Q: How does a small protein grip a helical surface where leucines, alanines and a phenylalanine lie among charged side chains? That is the problem posed by this site on the restriction endonuclease type IV Mrr domain-containing protein from Myxococcus virescens.

The target sequence is: MKAHHDLLVELHALLQKNGWTHINEGPGAIVLWAHSPGGGPRVIFEAKTLGRHEVHQTRAALAQLFEYRHEHGSKEDELCLVVNRRLSNKRERLLAALGISVIWHDGLRFSTSHGASKTWLTKIVGAR

The starting 80-residue minibinder is: MESEEEEERLIEEALAAVAKDLSSDEAERLERILRAYVEGKFSISEFAEDLPEMSDESFVRFMKAILKALRILRELRRRS

Here is the predicted structure of the unmutated complex.
């Protein structure tokens, strides 16, 4: 649905409107990082446009997120995968087991299947 | 010489911290990963692409071990 660049543009605009600060592009494959409002954590976001090879793409995305946090971030940084459609439940459970949150853009808004499990997620999925 | 012996000791310490969760084959792979990391030759992204045959459960377990060992090794090297 959305190309990689369009996902980033939508996310960046939404974060700016909703009180996120220090919004930056990271080096390499990392696309965005920003500080969540209200004394919340820094979050590292990686955008992927999903094709038919979900297993390979999700494994690549998690490795890229881990690499950025390891090389340029800190252990307290939250990791978030941003995709253009909902992943299968199995893929989402894999990412959650490794401490990675997932949001998707359905063409209108960002959503997550995990509800309000983290305060900073509600600052994205409930916003316009 | 002394820094090589120190690095080997730190690698062994980091490996020992996670080895209980690993098969012997996994522990051998992790040792090679830690040596490559010390040499500046290891990439988490490249490694993840080389594991297509793993089950998700094995992948999660092994990735957690790698990340823990790398974190421990980096911390040990920073202190030494």
């Amino acid at each position: 649905m959305k190309a990689h660049h369009d996902l980033l543009v939508e996310l960046h605009a939404l974060l700016q409107k909703n009180g996120w600060t220090h919004i930056n592009e990271g080096p390499g494959a990392i696309v965005l990082w920003a500080h969540s409002p209200g004394g919340g954590p820094r979050v590292i976001f990686e955008a992927k446009t999903l094709g038919r090879h979900e297993v390979h793409q999700t494994r690549a995305a998690l490795a890229q997120l881990f690499e950025y946090r390891h090389e340029h971030g800190s252990k307290e940084d939250e990791l978030c995968l941003v995709v253009n459609r909902r992943l299968s439940n199995k893929r989402e459970r894999l990412l959650a087991a490794l401490g990675i949150s997932v949001i998707w853009h359905d063409g209108l808004r960002f959503s997550t299947s995990h509800g309000a499990s983290k305060t900073w997620l509600t600052k994205i999925v409930g916003a316009r | 010489m002394e820094s090589e012996e120190e690095e080997e000791r730190l690698i062994e310490e980091a490996l020992a911290a996670v080895a209980k969760d690993l098969s012997s084959d996994e522990a051998e792979r992790l040792e090679r990963i830690l040596r490559a990391y010390v040499e500046g030759k290891f990439s988490i992204s490249e490694f993840a692409e080389d594991l297509p045959e793993m089950s998700d459960e094995s992948f999660v377990r092994f990735m957690k071990a790698i990340l823990k060992a790398l974190r421990i090794l980096r911390e040990l090297r920073r202190r030494s």

A: Oily groups gain from being buried, whereas charges need water or a suitable partner, and a binder has to accommodate both. Every structure and binding effect here is computed rather than measured. Each mutant of the binder is compared with the parent sequence, meaning the best design so far.

Q: Binder Ser45, in helix 3, hydrogen-bonds to target Glu67. With serine 45 to glycine, does the mutant bind less or more avidly?

A: Less avidly, by prediction. Glycine only grazes target Ala63, Gln64 and Glu67. Losing the hydroxyl probably matters, and glycine may also loosen the helix.

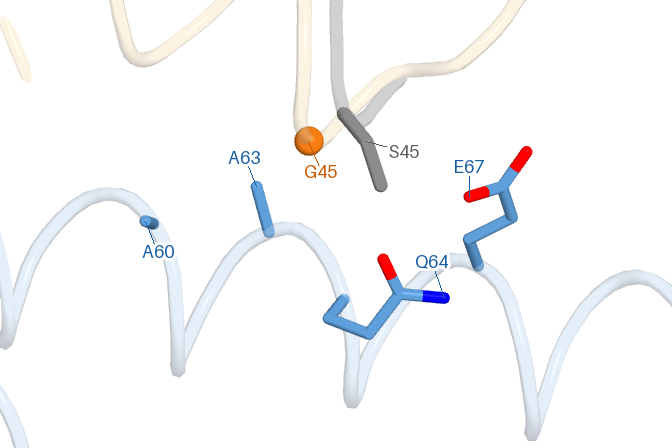
Serine 45 to glycine, with the old side chain gray, the new residue orange and target Ala60, Ala63, Gln64 and Glu67 blue. The close-ups each come from a single predicted structure, whose polar contacts are dashed; the text goes by what most predictions agree on, which may be fewer bonds.

Q: Next door, binder Ile44 rests against target Ala63, Phe66, Glu67 and His70. Will isoleucine 44 to glutamate let the binder engage more strongly?

A: No, less strongly in the prediction, and the mutant cannot be placed reliably on the target. A carboxylate probably suits neither the oily patch nor the negative charge of target Glu67.

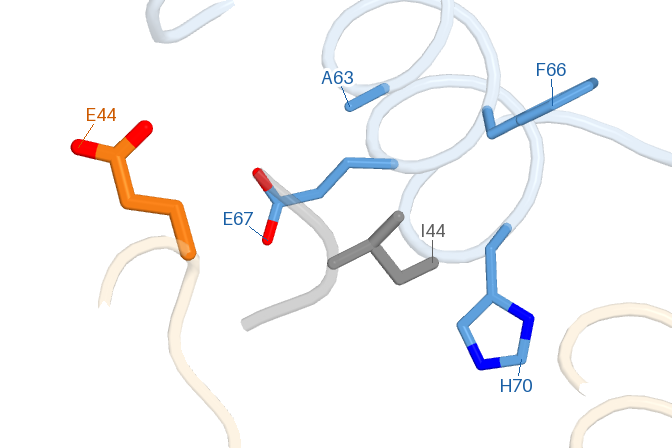
Isoleucine 44 to glutamate, overlaid on the parent's pose beside target Ala63, Phe66, Glu67 and His70.

Q: Binder Val60, in helix 4, touches target Leu94 and Leu98. How does valine 60 to tyrosine alter recognition?

A: Predicted recognition worsens. Tyrosine reaches both leucines and target Ala97, but binder Lys64 loses its hydrogen bond to that alanine's backbone. The ring may be too bulky for a close fit.

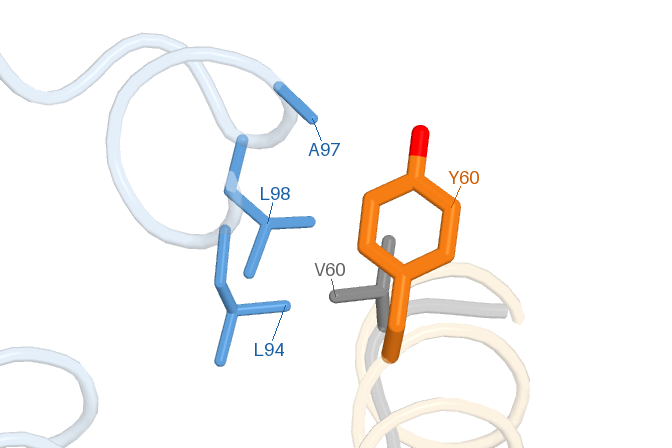
Valine 60 to tyrosine, with target Leu94, Ala97 and Leu98.

Q: Binder Ala48, in helix 3, scarcely reaches target Arg59 and Ala63. Does alanine 48 to valine do anything to binding?

A: Yes, it greatly strengthens predicted binding, and this mutant becomes the parent sequence. Valine settles against both residues, probably filling a gap with its extra methyl groups. Elsewhere in the binder, Ile44 gains a backbone hydrogen bond to target Glu67 and Phe59 reaches target Leu98, while Val60 leaves target Leu94.

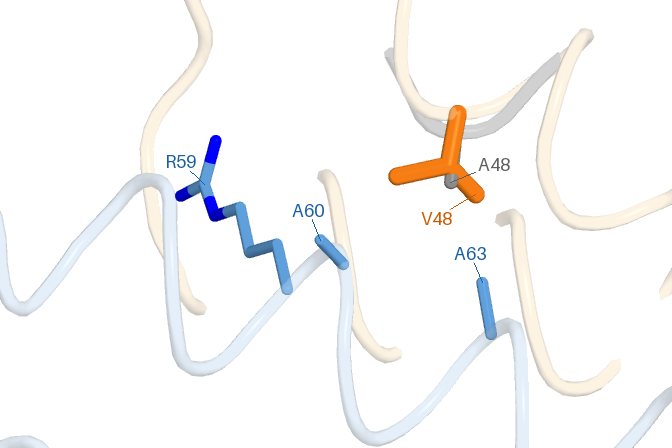
Alanine 48 to valine, with target Arg59, Ala60 and Ala63.

Q: Binder Ser55, in a loop, brushes target Arg59. By your best estimate, does serine 55 to alanine strengthen, weaken or preserve binding?

A: It preserves it, by this prediction, and the parent sequence stays. Alanine makes the same faint contact, so the hydroxyl seems to contribute little.

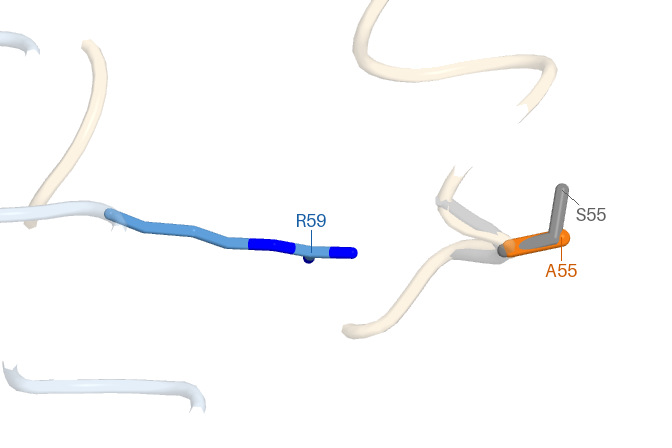
Serine 55 to alanine, with target Arg59.

Q: Binder Tyr37, in helix 2, touches and hydrogen-bonds to target His70. Binder Phe59, in helix 4, nestles among target Arg59, Leu62, Leu94 and Leu98. Do tyrosine 37 to aspartate and phenylalanine 59 to aspartate together make a better binder?

A: No, a far poorer one is predicted, with no dependable bound arrangement. Putting a charge among leucines is a likely cost, though the two mutations' effects cannot be separated.

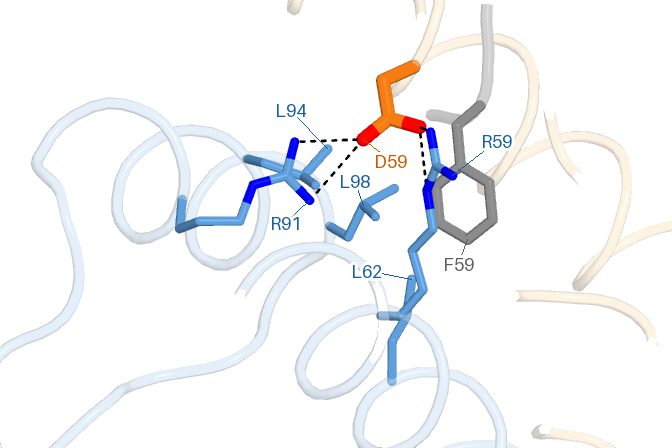
Phenylalanine 59 to aspartate, with target Arg59, Leu62, Arg91, Leu94 and Leu98.

Q: Binder Ser45 still hydrogen-bonds to target Glu67. Does the serine 45 to glutamate mutant bind less or more avidly?

A: Far less avidly, as modelled. Glutamate finds no lasting partner, binder Ser43 and Ile44 lose their hydrogen bonds to target Glu67, and binder Val48 leaves target Arg59. Repulsion between the glutamates is the likely cause. Binder Asp56 gains a salt bridge to target Lys90 and binder Val60 regains target Leu94, apparently without compensating.

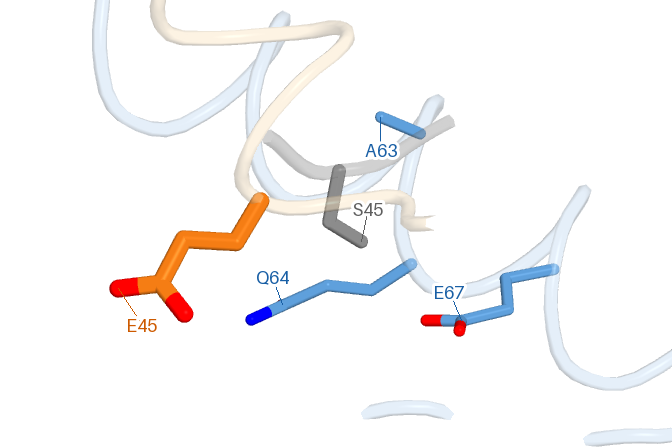
Serine 45 to glutamate, with target Ala63, Gln64 and Glu67.

Q: Binder Leu67, in helix 4, leans on target Phe66. Will leucine 67 to valine let the binder engage more strongly?

A: Yes, more strongly by prediction, making this the new parent sequence. Valine keeps the ring contact and binder Arg71 now meets target Lys75, though binder Phe59 leaves target Leu98. The shorter side chain may let the helix sit better, but the contacts offer no clear explanation.

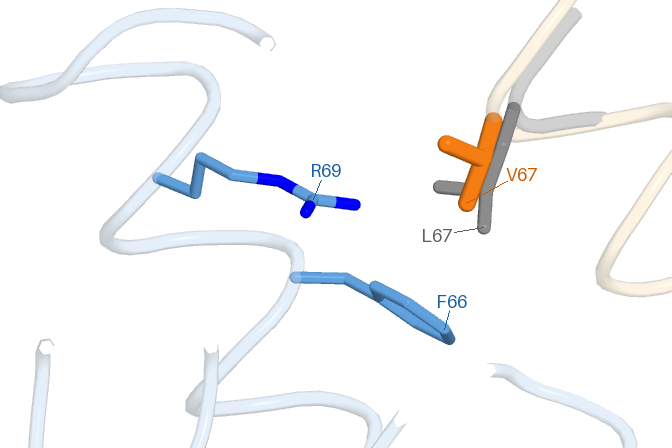
Leucine 67 to valine, with target Phe66 and Arg69.

Q: Binder Phe59 now touches target Arg59, Leu62 and Leu94, while Lys64, on the same binder helix, hydrogen-bonds to the backbone of target Ala97. How do phenylalanine 59 to tyrosine and lysine 64 to leucine alter recognition?

A: Computed recognition worsens sharply. Tyrosine keeps target Arg59 and Leu62 and hydrogen-bonds to the arginine's backbone, but loses Leu94. The new leucine trades lysine's hydrogen bond for contact with target Leu98, and binder Arg71 leaves target Lys75. Burying a hydroxyl may be costly, but either mutation could be responsible.

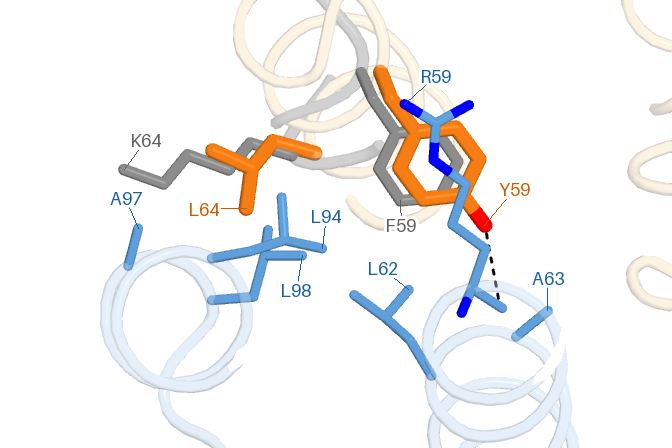
Phenylalanine 59 to tyrosine and lysine 64 to leucine, with target Arg59, Leu62, Leu94, Ala97 and Leu98.

Q: Binder Ile44 lies against target Ala63, Phe66 and Glu67, with a backbone hydrogen bond to the last. Does isoleucine 44 to tyrosine do anything to binding?

A: Not really, it is predicted to be neutral and is not kept. Tyrosine retains those contacts and binder Met63 reaches target Leu98, but binder Ser43 and Ser45 lose their hydrogen bonds to target Glu67. The gains and losses may cancel.

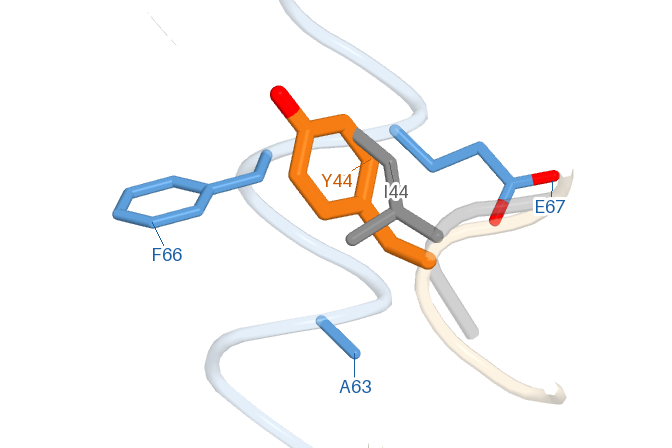
Isoleucine 44 to tyrosine, with target Ala63, Phe66 and Glu67.

Q: In binder helix 4, Phe59 meets target Arg59, Leu62 and Leu94, while Leu70 just skims target His70. Is a mutant with phenylalanine 59 to alanine and leucine 70 to serine the better binder?

A: No, it is expected to be much poorer, and its position on the target is uncertain. Removing two large oily side chains could hollow out the interface, unsettle the binder's fold, or both.

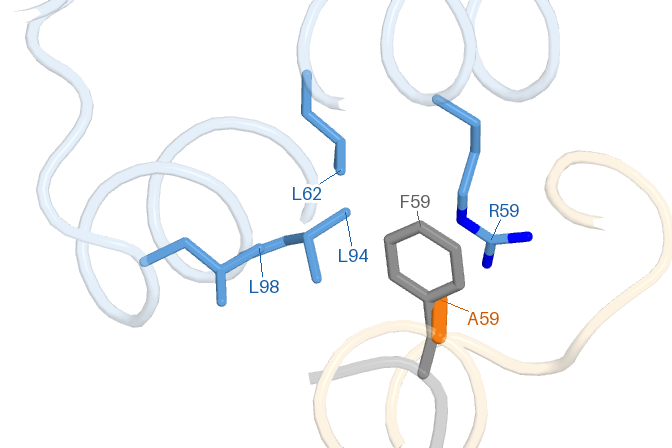
Phenylalanine 59 to alanine, with target Arg59, Leu62, Leu94 and Leu98.

Q: Serine 45 to isoleucine replaces the binder's serine that hydrogen-bonds to target Glu67. Does this mutant bind less or more avidly?

A: About equally avidly, by prediction, so the parent sequence stands. Isoleucine lies across target Ala63, Gln64 and Glu67 and makes a backbone hydrogen bond to the glutamate. These contacts plausibly make up for the missing hydroxyl.

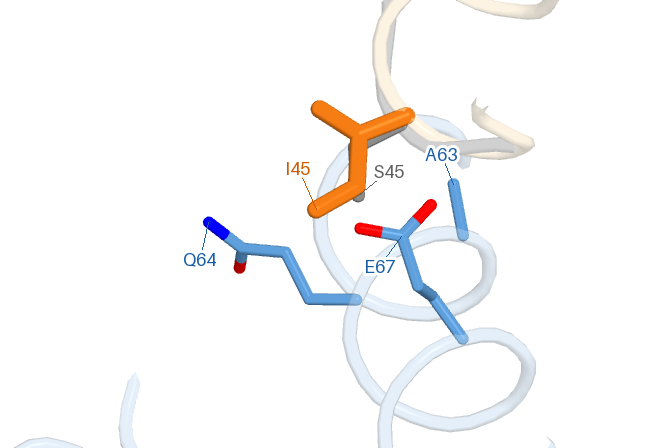
Serine 45 to isoleucine, with target Ala63, Gln64 and Glu67.

Q: Binder Tyr37 both touches and hydrogen-bonds to target His70. Will tyrosine 37 to asparagine, alone, let the binder engage more strongly?

A: No, about as strongly in the model, and it is not carried forward. Asparagine makes no persistent target contact, which suggests that the tyrosine's interactions are dispensable.

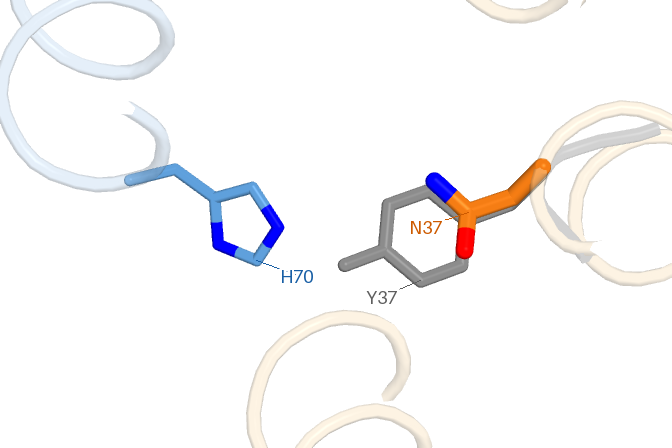
Tyrosine 37 to asparagine, with target His70.

Q: Target His70 is held by binder Tyr37 and grazed by binder Leu70. How do tyrosine 37 to histidine and leucine 70 to threonine alter recognition?

A: Predicted recognition becomes far worse. The new histidine touches target His70 without the hydrogen bond, and threonine still grazes it. Binder Ser45 gains a backbone hydrogen bond to target Glu67, and binder Met63 reaches target Leu62 and Leu98, so the contacts explain little. Since asparagine is tolerated at 37, suspicion falls on losing Leu70, which may support the fold, but no mutant isolates it.

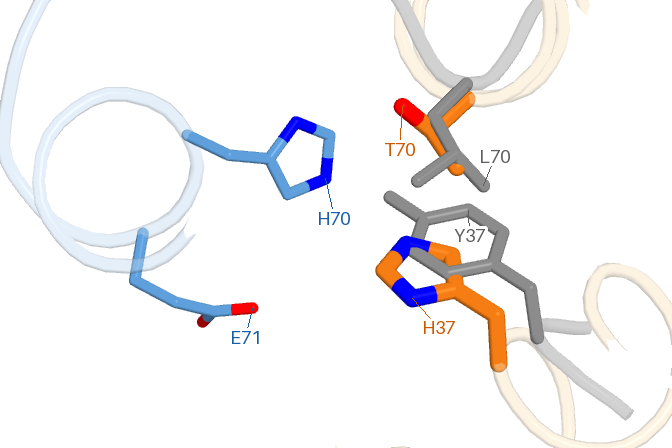
Tyrosine 37 to histidine and leucine 70 to threonine, with target His70 and Glu71.

Q: Binder Asp56, in helix 4, forms salt bridges with target Arg59 and Arg91 and touches target Leu94. Does aspartate 56 to glutamine do anything to binding?

A: Yes, it greatly weakens predicted binding. Glutamine touches target Lys90 and Leu94 and hydrogen-bonds to target Arg91 and the Lys90 backbone. A neutral amide probably cannot replace a negative charge between two arginines.

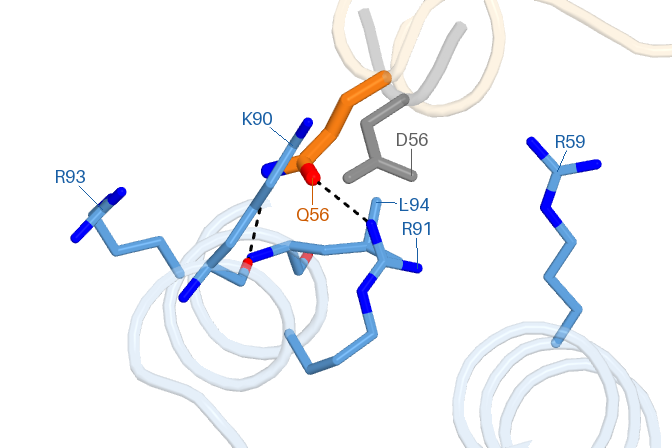
Aspartate 56 to glutamine, with target Arg59, Lys90, Arg91 and Leu94.

Q: In binder helix 4, Val60 now contacts target Leu94, Ala97 and Leu98, while Arg74 touches target His70 and hydrogen-bonds to its backbone. Would you estimate that valine 60 to isoleucine with arginine 74 to lysine strengthens, weakens or preserves binding?

A: The pair strengthens it, by this computed estimate, and joins the parent sequence. Both new residues keep the old partners. Isoleucine's extra carbon may fill the oily patch more snugly, but the lysine could equally contribute.

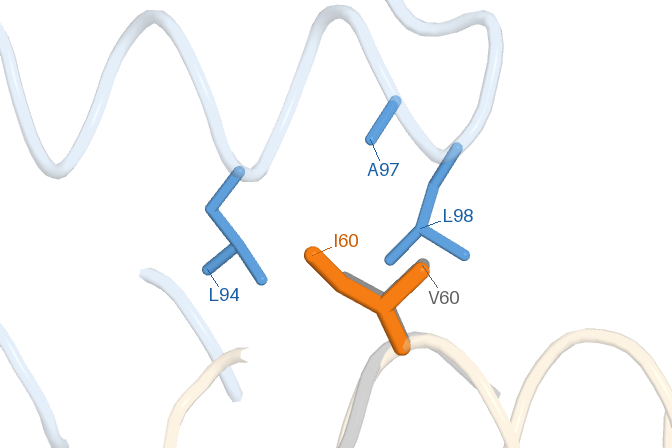
Valine 60 to isoleucine, with target Leu94, Ala97 and Leu98.

Q: Binder Ser23 sits in a loop without lasting target contact, and binder Ser45 hydrogen-bonds to target Glu67. What is your estimate for serine 23 to threonine with serine 45 to glycine?

A: The pair weakens predicted binding and is dropped. Threonine also finds no steady partner, while glycine makes only a backbone hydrogen bond to target Glu67. Glycine is the likelier cause, given its earlier effect alone.

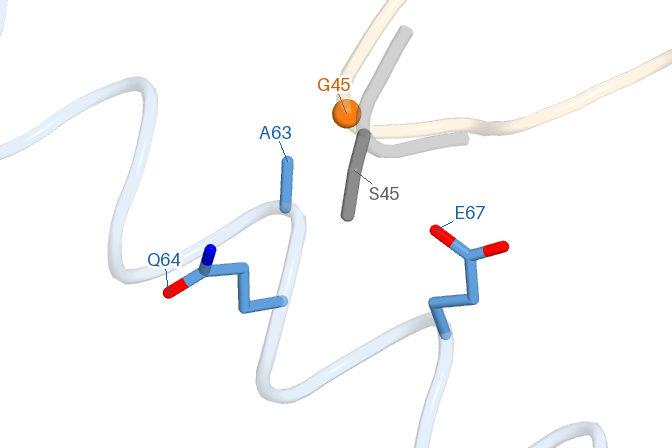
Serine 45 to glycine, with target Ala63, Gln64 and Glu67.

Q: Which design comes out best overall?

A: It carries alanine 48 to valine, valine 60 to isoleucine, leucine 67 to valine and arginine 74 to lysine. It is predicted to bind far better than the start, with a confidently modelled interface.

Its sequence is: MESEEEEERLIEEALAAVAKDLSSDEAERLERILRAYVEGKFSISEFVEDLPEMSDESFIRFMKAIVKALRILKELRRRS

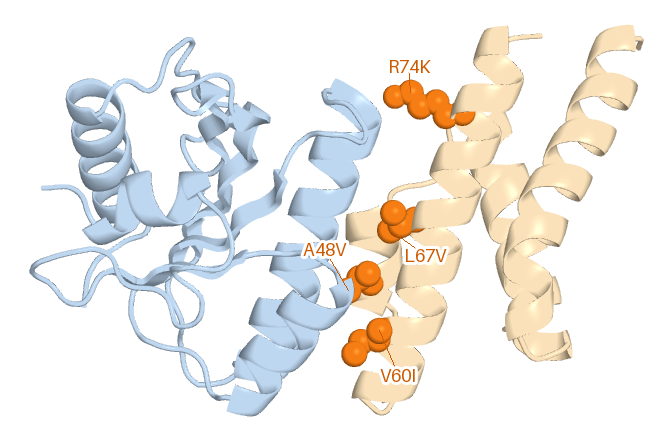
The final complex, with the target pale blue, the binder pale orange and side chains that differ from the start as orange spheres.

Q: What does this target want from a binder?

A: The predictions favor closely fitted hydrophobic side chains on binder helices 3 and 4. These are valine at 48 against target Arg59 and Ala63, isoleucine or tyrosine at 44 and valine at 67 against target Phe66, and phenylalanine at 59 and isoleucine at 60 among the target's leucines. Isoleucine 60 shares its credit with lysine 74, beside target His70. The predictions also favor aspartate at 56 between target Arg59 and Arg91, and serine or isoleucine at 45 beside target Glu67. Binder positions 37 and 55 each tolerate a replacement.

They disfavor glutamate at binder positions 44 and 45, glycine at 45, tyrosine at 60 and loss of the charge at 56. Replacing binder Phe59 or Leu70 also looks risky, although that evidence comes only from paired mutations.